# Fitting an Antibody to a Polar Helical Surface

How does an antibody grip a surface made largely of charged and polar side chains? Water already serves such groups well, so a binder must repay the cost of displacing it. That is the problem posed by this mostly helical site on a DNA-binding helix-turn-helix protein from Providencia.

Target sequence: MDIHSVIGLRIKNRRKELGLSGANLADRLHLSQQQISRYENGVNKIPIDHLLDISEILMCPIEWFFNGYKSEIKNNDGLAFDIPNKELQYAAESVIVPSKHHL

Starting antibody Fv: VH: EVQLVQSGAEVKKPGSSVKVSCKASGGTFSNHAVSWVRQAPGQGLEWMGAIYPSSQTTNYAQKFQGRVTITADESTSTAYMELSSLRSEDTAVYYCARDGDTSDALLYWGQGTLVTVSS VL: NFMLTQPHSVSESPGKTVTISCTRSSGSIGNSYVQWYQQRPGSAPTTVIYENNKRPSGVPDRFSGSIDSSSNSASLTISGLKTEDEADYYCQSHGDGGGSGVFGGGTKLTVL

This is the structural model for those sequences.
């Protein structure tokens, strides 16, 4: 299970829950509808600044997009091996409380 | 298989209102946008607005803002379009259309409802 | 806001190929998905292309869609024309301000 696909699916589900089309979300981000579709399908990685803007538009905490993601990392000296490295886990955690995203 | 069945033809006087229904079957209702599109005699298709039934969020074309009201009833899987202050130029066939399961495109169309506005 | 411009009519013989254009007046055609609808006389529209180049189930592969950024246009191509392809064809794309659907003016296809 690819984390980009998990995030993309959560974005799509949340925007539909709020009654937003992919085109509406794209307009608010000043992106193309195709670019939003590629994010939602996990084809393109989402830049952190776009993910922060998406969390504001969709009125949810950024960590909600990671809900349901299961790490395949197993304990070996306190590190997981199914996720490529700890920086991915750090990046997800550090995006939760950025002071710049109050838009 | 998704089907959209609309209410029957109507004849209205200028200044009155019309409310057209669109009943969906063959799938889930609440997670799919329902759009309304009209076509005047001999003319092209014109988008009027849409509703997202789960949130009741609406979006209207600027031309119809203030005259159109789109609603949805999740318990009956039915969307409604009400157009007020009718004029003769509102004579048209009115279609509902629903987006796809994996696409926001209009993939399912109702049969159309003729609304005639005449004195 | 923007407009989608289509030729008023096109005609071609059975077995041949026709292309119907859809030119966007402002903003890039590539920024929003384009759909194509077929409407036979007296009938509701049906979708023949969505998301630029995808076909719904039941639409034959002789229908195809494409985007040309240099002319800021979309195209519907119908190969192996059949008499049942005689219909009006409309393109549609996303309008400014979210949610708005902008339709082209329509193209009458005559199969002679």
């Amino acid at each position: 299970m690819d984390i980009h696909s998990v995030i993309g699916l959560r974005i799509k589900n949340r925007r539909k829950e709020l009654g937003l089309s992919g085109a509406n979300l794209a307009d608010r981000l000043h992106l193309s509808q195709q670019q939003i579709s590629r994010y939602e399908n996990g084809v393109n990685k989402i830049p952190i600044d776009h993910l922060l803007d998406i969390s504001e538009i969709l009125m949810c905490p950024i960590e909600w997009f990671f809900n349901g993601y299961k790490s395949e990392i197993k304990n070996n000296d306190g590190l997981a091996f199914d996720i490529p490295n700890k920086e991915l886990q750090y990046a997800a955690e550090s995006v939760i409380v950025p002071s710049k995203h109050h838009l | 298989e998704v089907q959209l069945v609309q209410s029957g033809a109507e004849v209205k006087k200028p200044g009155s209102s019309v409310k057209v229904s669109c009943k969906a079957s063959g799938g889930t209702f609440s997670n799919h946008a329902v759009s309304w599109v009209r076509q005047a005699p001999g003319q092209g298709l014109e988008w009027m607005g849409a509703i997202y039934p789960s949130s009741q969020t609406t979006n209207y074309a600027q031309k119809f803002q203030g005259r159109v009201t789109i609603t949805a009833d999740e318990s009956t899987s039915t969307a409604y379009m009400e157009l007020s202050s009718l004029r003769s130029e509102d004579t048209a066939v009115y279609y509902c259309a629903r987006d796809g399961d994996t696409s926001d495109a209009l993939l399912y169309w109702g049969q159309g409802t003729l609304v005639t506005v005449s004195s | 806001n923007f407009m989608l411009t289509q030729p008023h009519s096109v005609s071609e013989s059975p077995g041949k190929t026709v292309t119907i254009s859809c030119t966007r007046s402002s903003g890039s055609i590539g920024n929003s998905y384009v759909q194509w609808y077929q409407q036979r006389p007296g009938s509701a529209p049906t979708t023949v292309i969505y998301e630029n180049n995808k076909r719904p189930s039941g639409v034959p592969d002789r229908f195809s869609g494409s985007i040309d950024s240099s002319s800021n246009s979309a195209s519907l191509t119908i190969s192996g024309l059949k008499t049942e392809d005689e219909a009006d064809y409309y393109c549609q794309s996303h309008g400014d301000g979210g949610g708005s659907g902008v339709f082209g003016g329509g193209t009458k296809l005559t199969v002679l």

All structures and outcomes here come from computation, not measurement. Binder residues are marked HC or LC for heavy or light chain, and unmarked residues belong to the target. Numbering runs sequentially along each chain, not by an antibody scheme. Each step is compared with the working design, the best variant so far.

## 1. HC Tyr52→Thr

True or false: HC Tyr52→Thr weakens predicted binding?

Result: True, it weakens, so the starting design stays.

The tyrosine, in CDR-H2, rests against target Gly19. Threonine is much shorter and may be unable to replace the ring, but the variant cannot be placed reliably on the target, so its contacts are unknown.

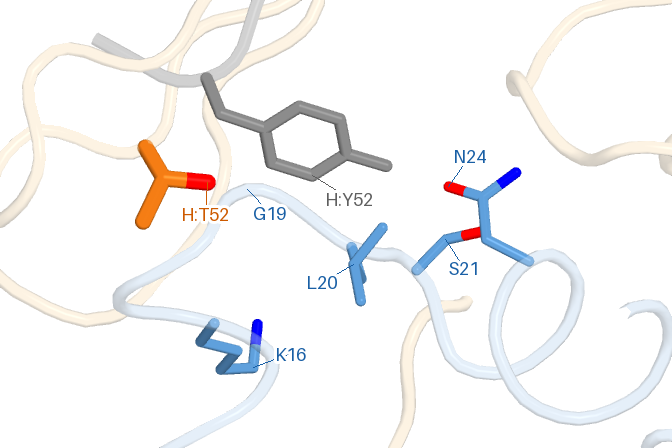
HC Tyr52→Thr near target Lys16, Gly19 and Leu20, with the old side chain gray, the new one orange and the target's residues blue. Dashes in these pictures mark polar contacts in a single prediction; some don't hold up in repeat predictions, and the text doesn't count them.

## 2. LC Tyr33→Phe

Suppose we can afford only variants that improve binding. Does LC Tyr33→Phe qualify?

Result: It qualifies; predicted binding rises, and the edit enters the working design.

Both rings at this CDR-L1 position lie against target Gln33, Gln34 and Ser37, with a backbone hydrogen bond to Gln33. Removing the hydroxyl costs a hydrogen bond to Ser37, while the backbones of LC Gly97 and LC Gly98 gain bonds to Asn24 and Ser21, respectively. Perhaps the hydroxyl's bond does not repay its removal from water.

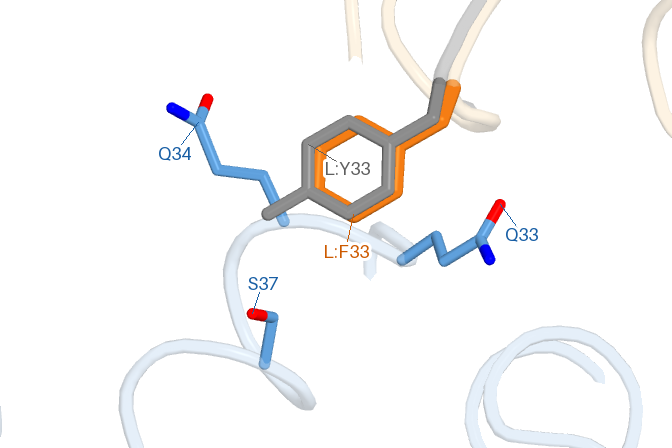
LC Tyr33→Phe beside target Gln33, Gln34 and Ser37.

## 3. HC Ala33→Val

Would you call HC Ala33→Val favourable for binding?

Result: Yes, the predicted gain is large, and we carry it forward.

Alanine at this CDR-H1 position makes no lasting contact, whereas valine reaches target Lys16. Lysine has a long hydrocarbon stem beneath its charge, a plausible partner for a small hydrophobic group.

The surroundings shift too. HC Tyr52 moves from Gly19 to Glu17, HC Thr57 also meets Glu17, and the HC Thr102 backbone bonds to Asn41. Hydrogen bonds from HC Asn31 to Lys16 and from HC Ser55 to Glu17 disappear.

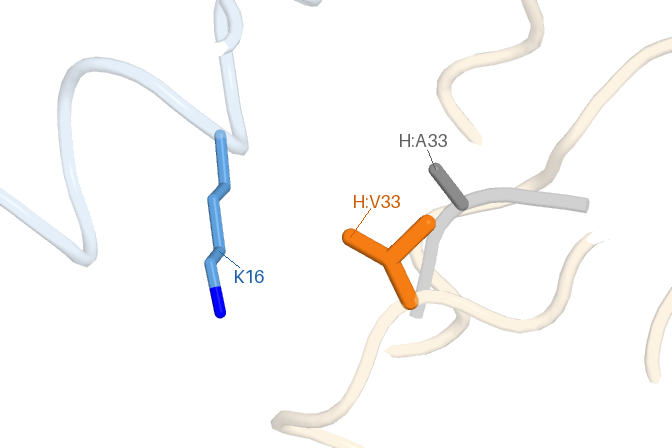
HC Ala33→Val beside target Lys16.

## 4. LC Phe33→Ile

How does the LC Phe33→Ile variant bind compared with the working design?

Result: It is predicted to bind more weakly, so phenylalanine stays.

Isoleucine keeps the contacts with target Gln33 and Gln34 but no longer covers Ser37. New hydrogen bonds, from LC Glu51 to Ser37 and from the LC Asp96 backbone to Asn24, do not compensate. The ring's breadth seems to matter as well as its hydrophobicity.

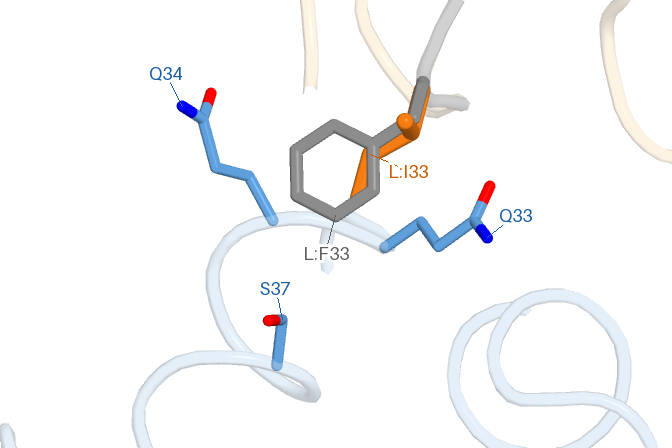
LC Phe33→Ile with target Gln33, Gln34 and Ser37.

## 5. HC Tyr52→Phe + HC Asp99→Glu

True or false: HC Tyr52→Phe + HC Asp99→Glu makes a weaker binder?

Result: False; predicted binding barely shifts, and neither edit is kept.

Phenylalanine gives up the hydrogen bond to target Asn13 but lies against Asn13, Lys16 and Glu17. In CDR-H3, glutamate preserves the salt bridge to Lys16. HC Asp101 loses its backbone bond to Lys12, and HC Thr102 its packing against Asn41. Retaining the ring and the charge may suffice, though opposing effects could also cancel.

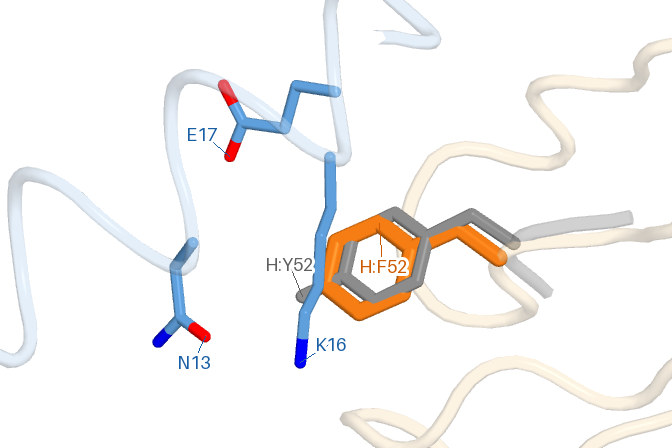
HC Tyr52→Phe with target Asn13, Lys16 and Glu17.

## 6. HC Ser55→His + LC Glu51→Ser

If only improvements earn a place, does HC Ser55→His + LC Glu51→Ser earn one?

Result: It does not; predicted binding falls, and we drop the pair.

Histidine in CDR-H2 touches target Glu17, as serine does. In CDR-L2, shortening the glutamate removes a glancing contact with Ser37. These small differences do not clearly explain the loss, and neither edit can be singled out.

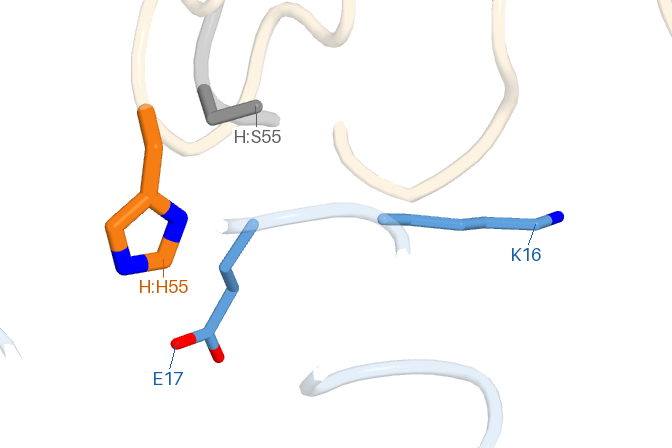
HC Ser55→His near target Lys16 and Glu17.

## 7. HC Tyr52→Thr + HC Asn59→Asp

Is HC Tyr52→Thr + HC Asn59→Asp a favourable change?

Result: No, it is predicted to be strongly unfavourable and is set aside.

Threonine bonds to the backbone of target Lys16 but forfeits tyrosine's hydrogen bond to Asn13 and its packing against Lys16 and Glu17. Aspartate, also in CDR-H2, loses asparagine's bond to the Gly19 backbone.

Although HC Ser55 gains a bond to the Glu17 backbone, HC Thr57 loses its packing there and HC Thr102 lets go of Asn41. Step 1 suggests that losing the ring contributes, but both edits may share the cost.

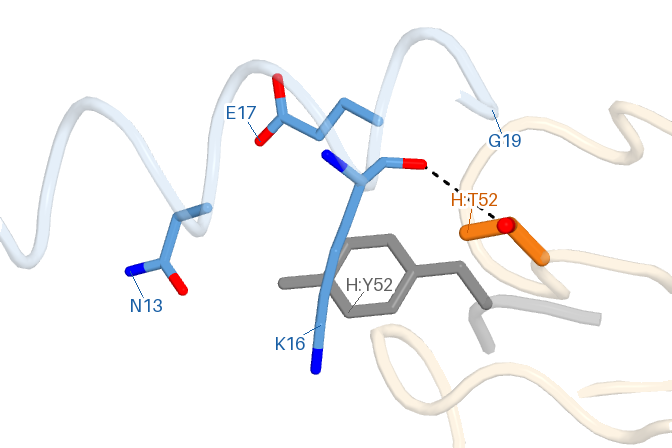
HC Tyr52→Thr with target Asn13, Lys16, Glu17 and Gly19.

## 8. LC Gly97→Met

How does LC Gly97→Met compare with the working design?

Result: Predicted binding is about the same, so glycine remains.

This CDR-L3 glycine only grazes target Asn24, and methionine finds no stable partner. A hydrophobic side chain presumably offers little without a surface to bury against.

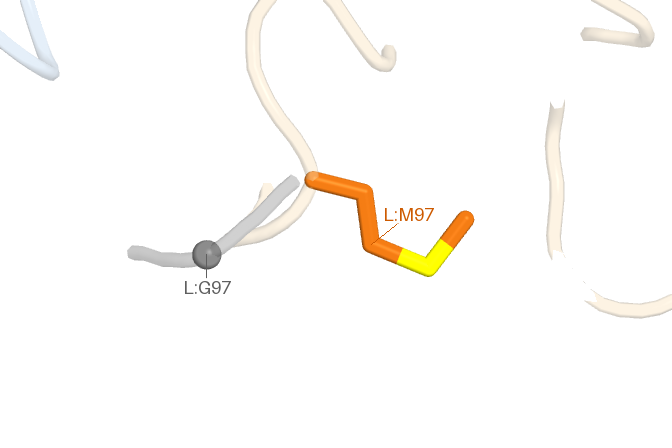
LC Gly97→Met, with the old binder overlaid on the new pose and no target residue near enough to draw.

## 9. LC Gly97→Arg

True or false: LC Gly97→Arg loosens the hold on the target?

Result: False; modelled binding hardly moves, and the edit is not adopted.

The backbones of LC Arg97 and LC Asp96 now hydrogen-bond to target Asn24, but the added charge forms no salt bridge. Extra hydrogen bonds need not help, since they may simply replace bonds to water.

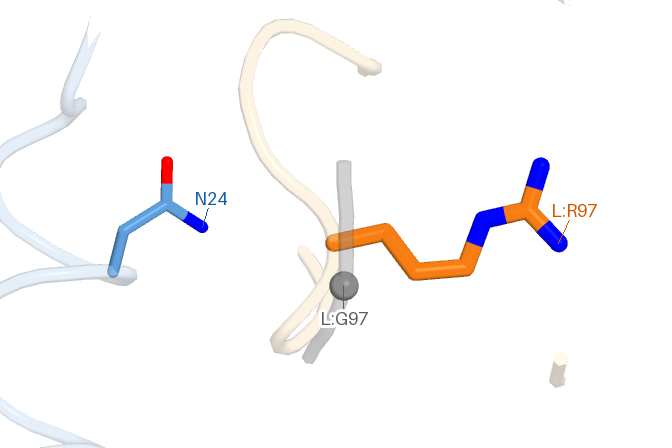
LC Gly97→Arg beside target Asn24.

## 10. HC Ser55→Arg

On a budget reserved for tighter binders, does HC Ser55→Arg qualify?

Result: It does not; predicted binding is flat, and serine stays.

You might expect arginine to pair with target Glu17. Yet it only rests against that residue, as serine does, without a salt bridge. Its flexibility may let it fit without contributing more.

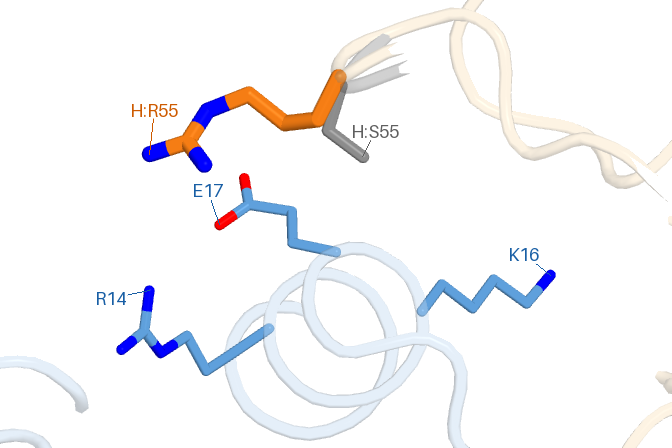
HC Ser55→Arg near target Arg14, Lys16 and Glu17.

## 11. HC Val33→Gln

Could HC Val33→Gln be favourable for binding?

Result: No, predicted binding drops sharply, and we keep valine.

Glutamine loses the contact with target Lys16. HC Tyr52 shifts from Glu17 to Gly19 and Leu20, HC Ser55 leaves Glu17, and HC Thr57 loses its bond to that residue's backbone. A new backbone bond from HC Thr102 to Lys12 does not make up for this. Taken with alanine, the result suggests that valine's compact hydrophobic contact helps seat the neighbouring CDR-H2.

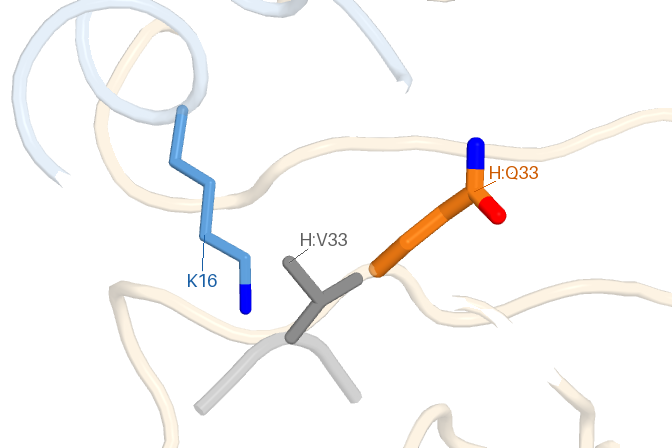
HC Val33→Gln beside target Lys16.

## 12. HC Phe29→Leu

How does binding with HC Phe29→Leu compare with that of the working design?

Result: It is predicted to be much the same, and the edit is left out.

Neither side chain makes a persistent target contact from this CDR-H1 position. Belonging to a binding loop does not necessarily put a residue in the interface.

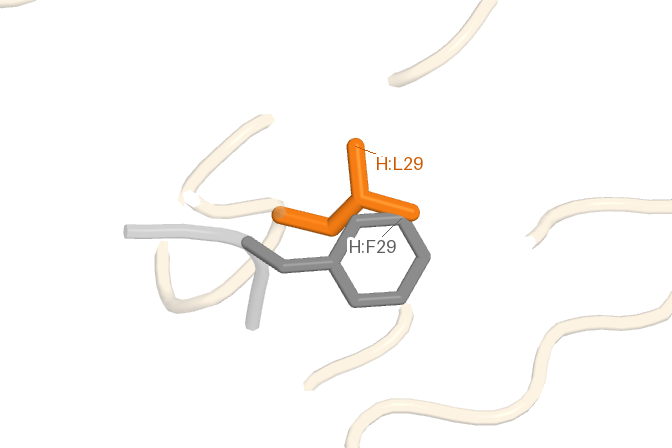
HC Phe29→Leu, with no target residue close enough to show.

## 13. HC Ser55→Ile

True or false: HC Ser55→Ile makes the antibody a weaker binder?

Result: True, it is predicted to be far weaker, so serine is retained.

Both residues touch target Glu17, so the contacts do not explain the drop. Size alone is unlikely, because arginine is tolerated. One possibility is that isoleucine's branch next to the backbone strains this part of CDR-H2.

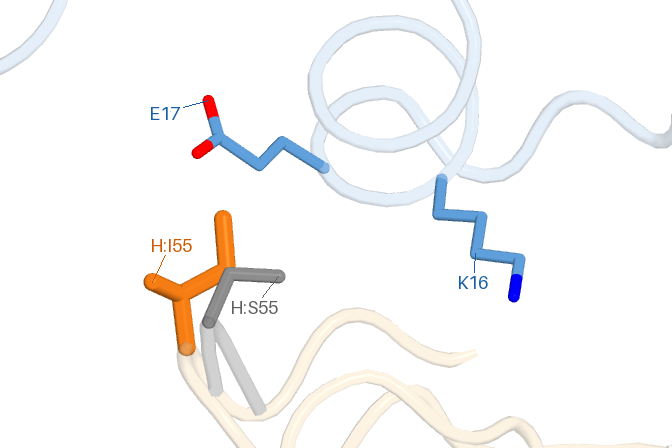
HC Ser55→Ile near target Lys16 and Glu17.

## 14. HC Thr57→Arg

If we pay only for better binding, is HC Thr57→Arg worth making?

Result: No; computed binding goes down, and threonine stays.

Arginine preserves this CDR-H2 position's hydrogen bond to the backbone of target Glu17, but its packing moves from Glu17 to Leu18 and Gly19. The shorter threonine probably fits more snugly.

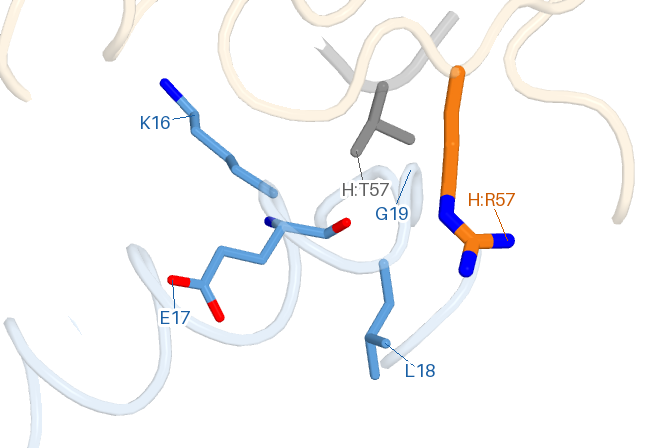
HC Thr57→Arg with target Lys16, Glu17, Leu18 and Gly19.

## 15. LC Asp96→Tyr

Would you judge LC Asp96→Tyr favourable?

Result: It is neutral in the prediction and is not carried forward.

This CDR-L3 aspartate sits near target Asp27, so replacing it should relieve some repulsion. Tyrosine, however, only brushes Asn24, and LC His94 loses contact with Ala23. Small gains and losses may balance.

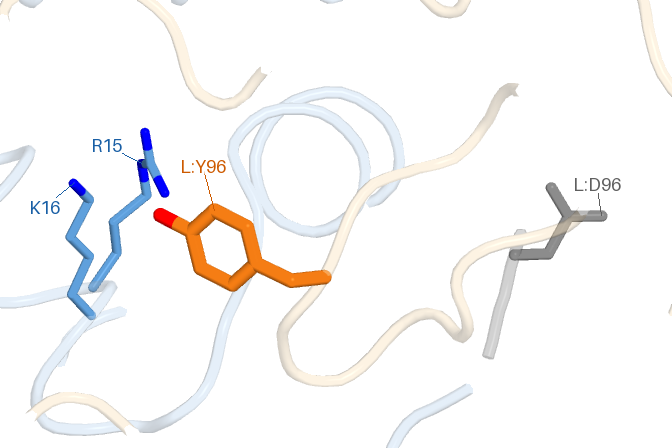
LC Asp96→Tyr with target Arg15 and Lys16, the old binder overlaid on the new pose.

## 16. LC Gly97→Glu + LC Gly101→Leu

How does LC Gly97→Glu + LC Gly101→Leu fare against the working design?

Result: It is predicted to bind more tightly, and both edits are kept.

Glutamate skims target Asn24, as glycine does, and LC position 101 has no lasting contact before or after. Nearby, though, the backbones of LC Gly95, LC Asp96 and LC Gly99 gain hydrogen bonds to Asn24, while LC His94 leaves Ala23. Replacing flexible glycines may steady CDR-L3 in a suitable shape, but we cannot credit either edit alone.

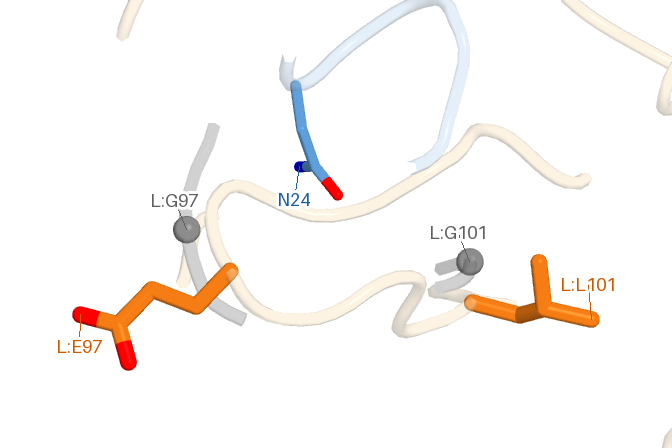
LC Gly97→Glu + LC Gly101→Leu with target Asn24.

## 17. HC Ser55→Gly

True or false: HC Ser55→Gly weakens binding?

Result: False; predicted binding scarcely changes, and the working design stands.

Glycine gives up serine's contact with target Glu17 at no apparent cost. That contact probably contributes little, and the position seems mainly to need a residue the loop can accommodate.

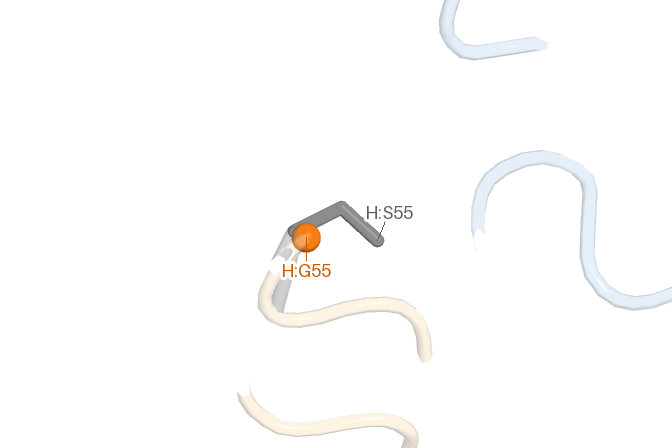
HC Ser55→Gly, with the old binder superimposed on the new pose and no target residue within drawing range.

## 18. HC Asp104→Tyr + LC Phe33→Gln

With funds only for improvements, does HC Asp104→Tyr + LC Phe33→Gln make the cut?

Result: It does not; predicted binding falls steeply, and both edits are discarded.

The CDR-H3 aspartate forms a salt bridge with target Arg15 and a hydrogen bond to the Gly22 backbone, while the phenylalanine covers Gln33, Gln34 and Ser37. Removing both the charge and that ring plausibly undermines separate anchors. The variant's pose is too uncertain to describe, and we cannot divide the loss between the edits.

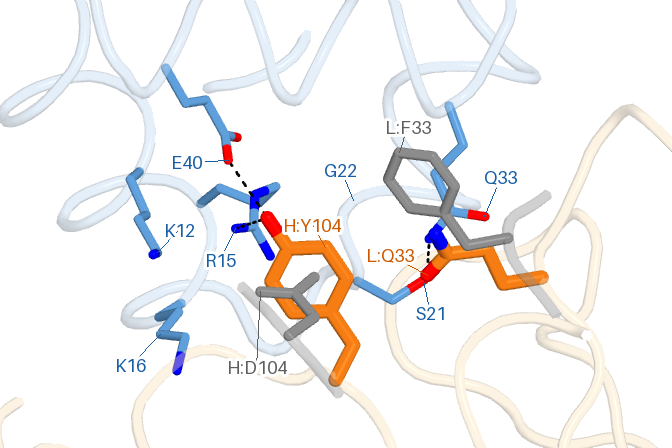
HC Asp104→Tyr + LC Phe33→Gln amid target residues including Arg15, Gly22 and Gln33.

## What the target asks of a binder

The best design overall is that of step 16, carrying HC Ala33→Val + LC Tyr33→Phe + LC Gly97→Glu + LC Gly101→Leu. It is predicted to bind far better than the start, with a confidently modelled interface.

Final sequence: VH: EVQLVQSGAEVKKPGSSVKVSCKASGGTFSNHVVSWVRQAPGQGLEWMGAIYPSSQTTNYAQKFQGRVTITADESTSTAYMELSSLRSEDTAVYYCARDGDTSDALLYWGQGTLVTVSS VL: NFMLTQPHSVSESPGKTVTISCTRSSGSIGNSFVQWYQQRPGSAPTTVIYENNKRPSGVPDRFSGSIDSSSNSASLTISGLKTEDEADYYCQSHGDEGGSLVFGGGTKLTVL

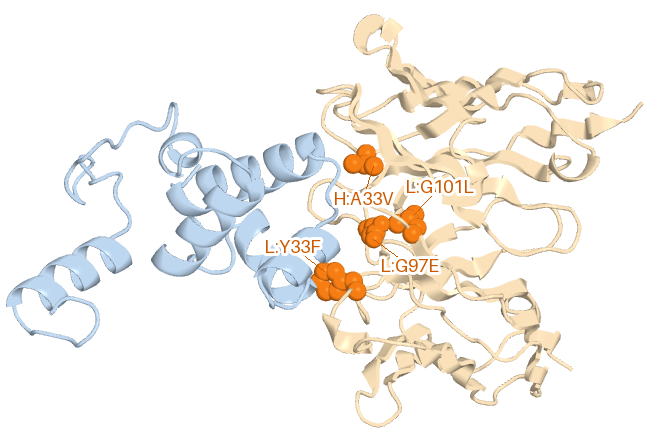
The whole final complex, with the target pale blue, the binder pale orange and side chains that differ from the start as orange spheres.

On the heavy chain, the predictions favour compact, hydrophobic HC Val33 against target Lys16, an aromatic ring at HC position 52 across Lys16 and Glu17, and short HC Thr57 beside Glu17. The favoured design also pairs HC Asp99 with Lys16 and HC Asp104 with Arg15, and bonds HC Asn59 to the Gly19 backbone, although no step tests these residues alone.

On the light chain, they favour phenylalanine at LC position 33, spanning target Gln33, Gln34 and Ser37, and a CDR-L3 that carries LC Glu97 and LC Leu101 together and offers its backbone to Asn24.

They argue against trading either interface ring for a smaller branched side chain, and against glutamine at HC position 33, isoleucine at HC position 55 or arginine at HC position 57. Added bulk or charge without a partner brings little by itself. Polar as this site is, the predictions favour close nonpolar packing against its side chains, with salt bridges and backbone hydrogen bonds alongside.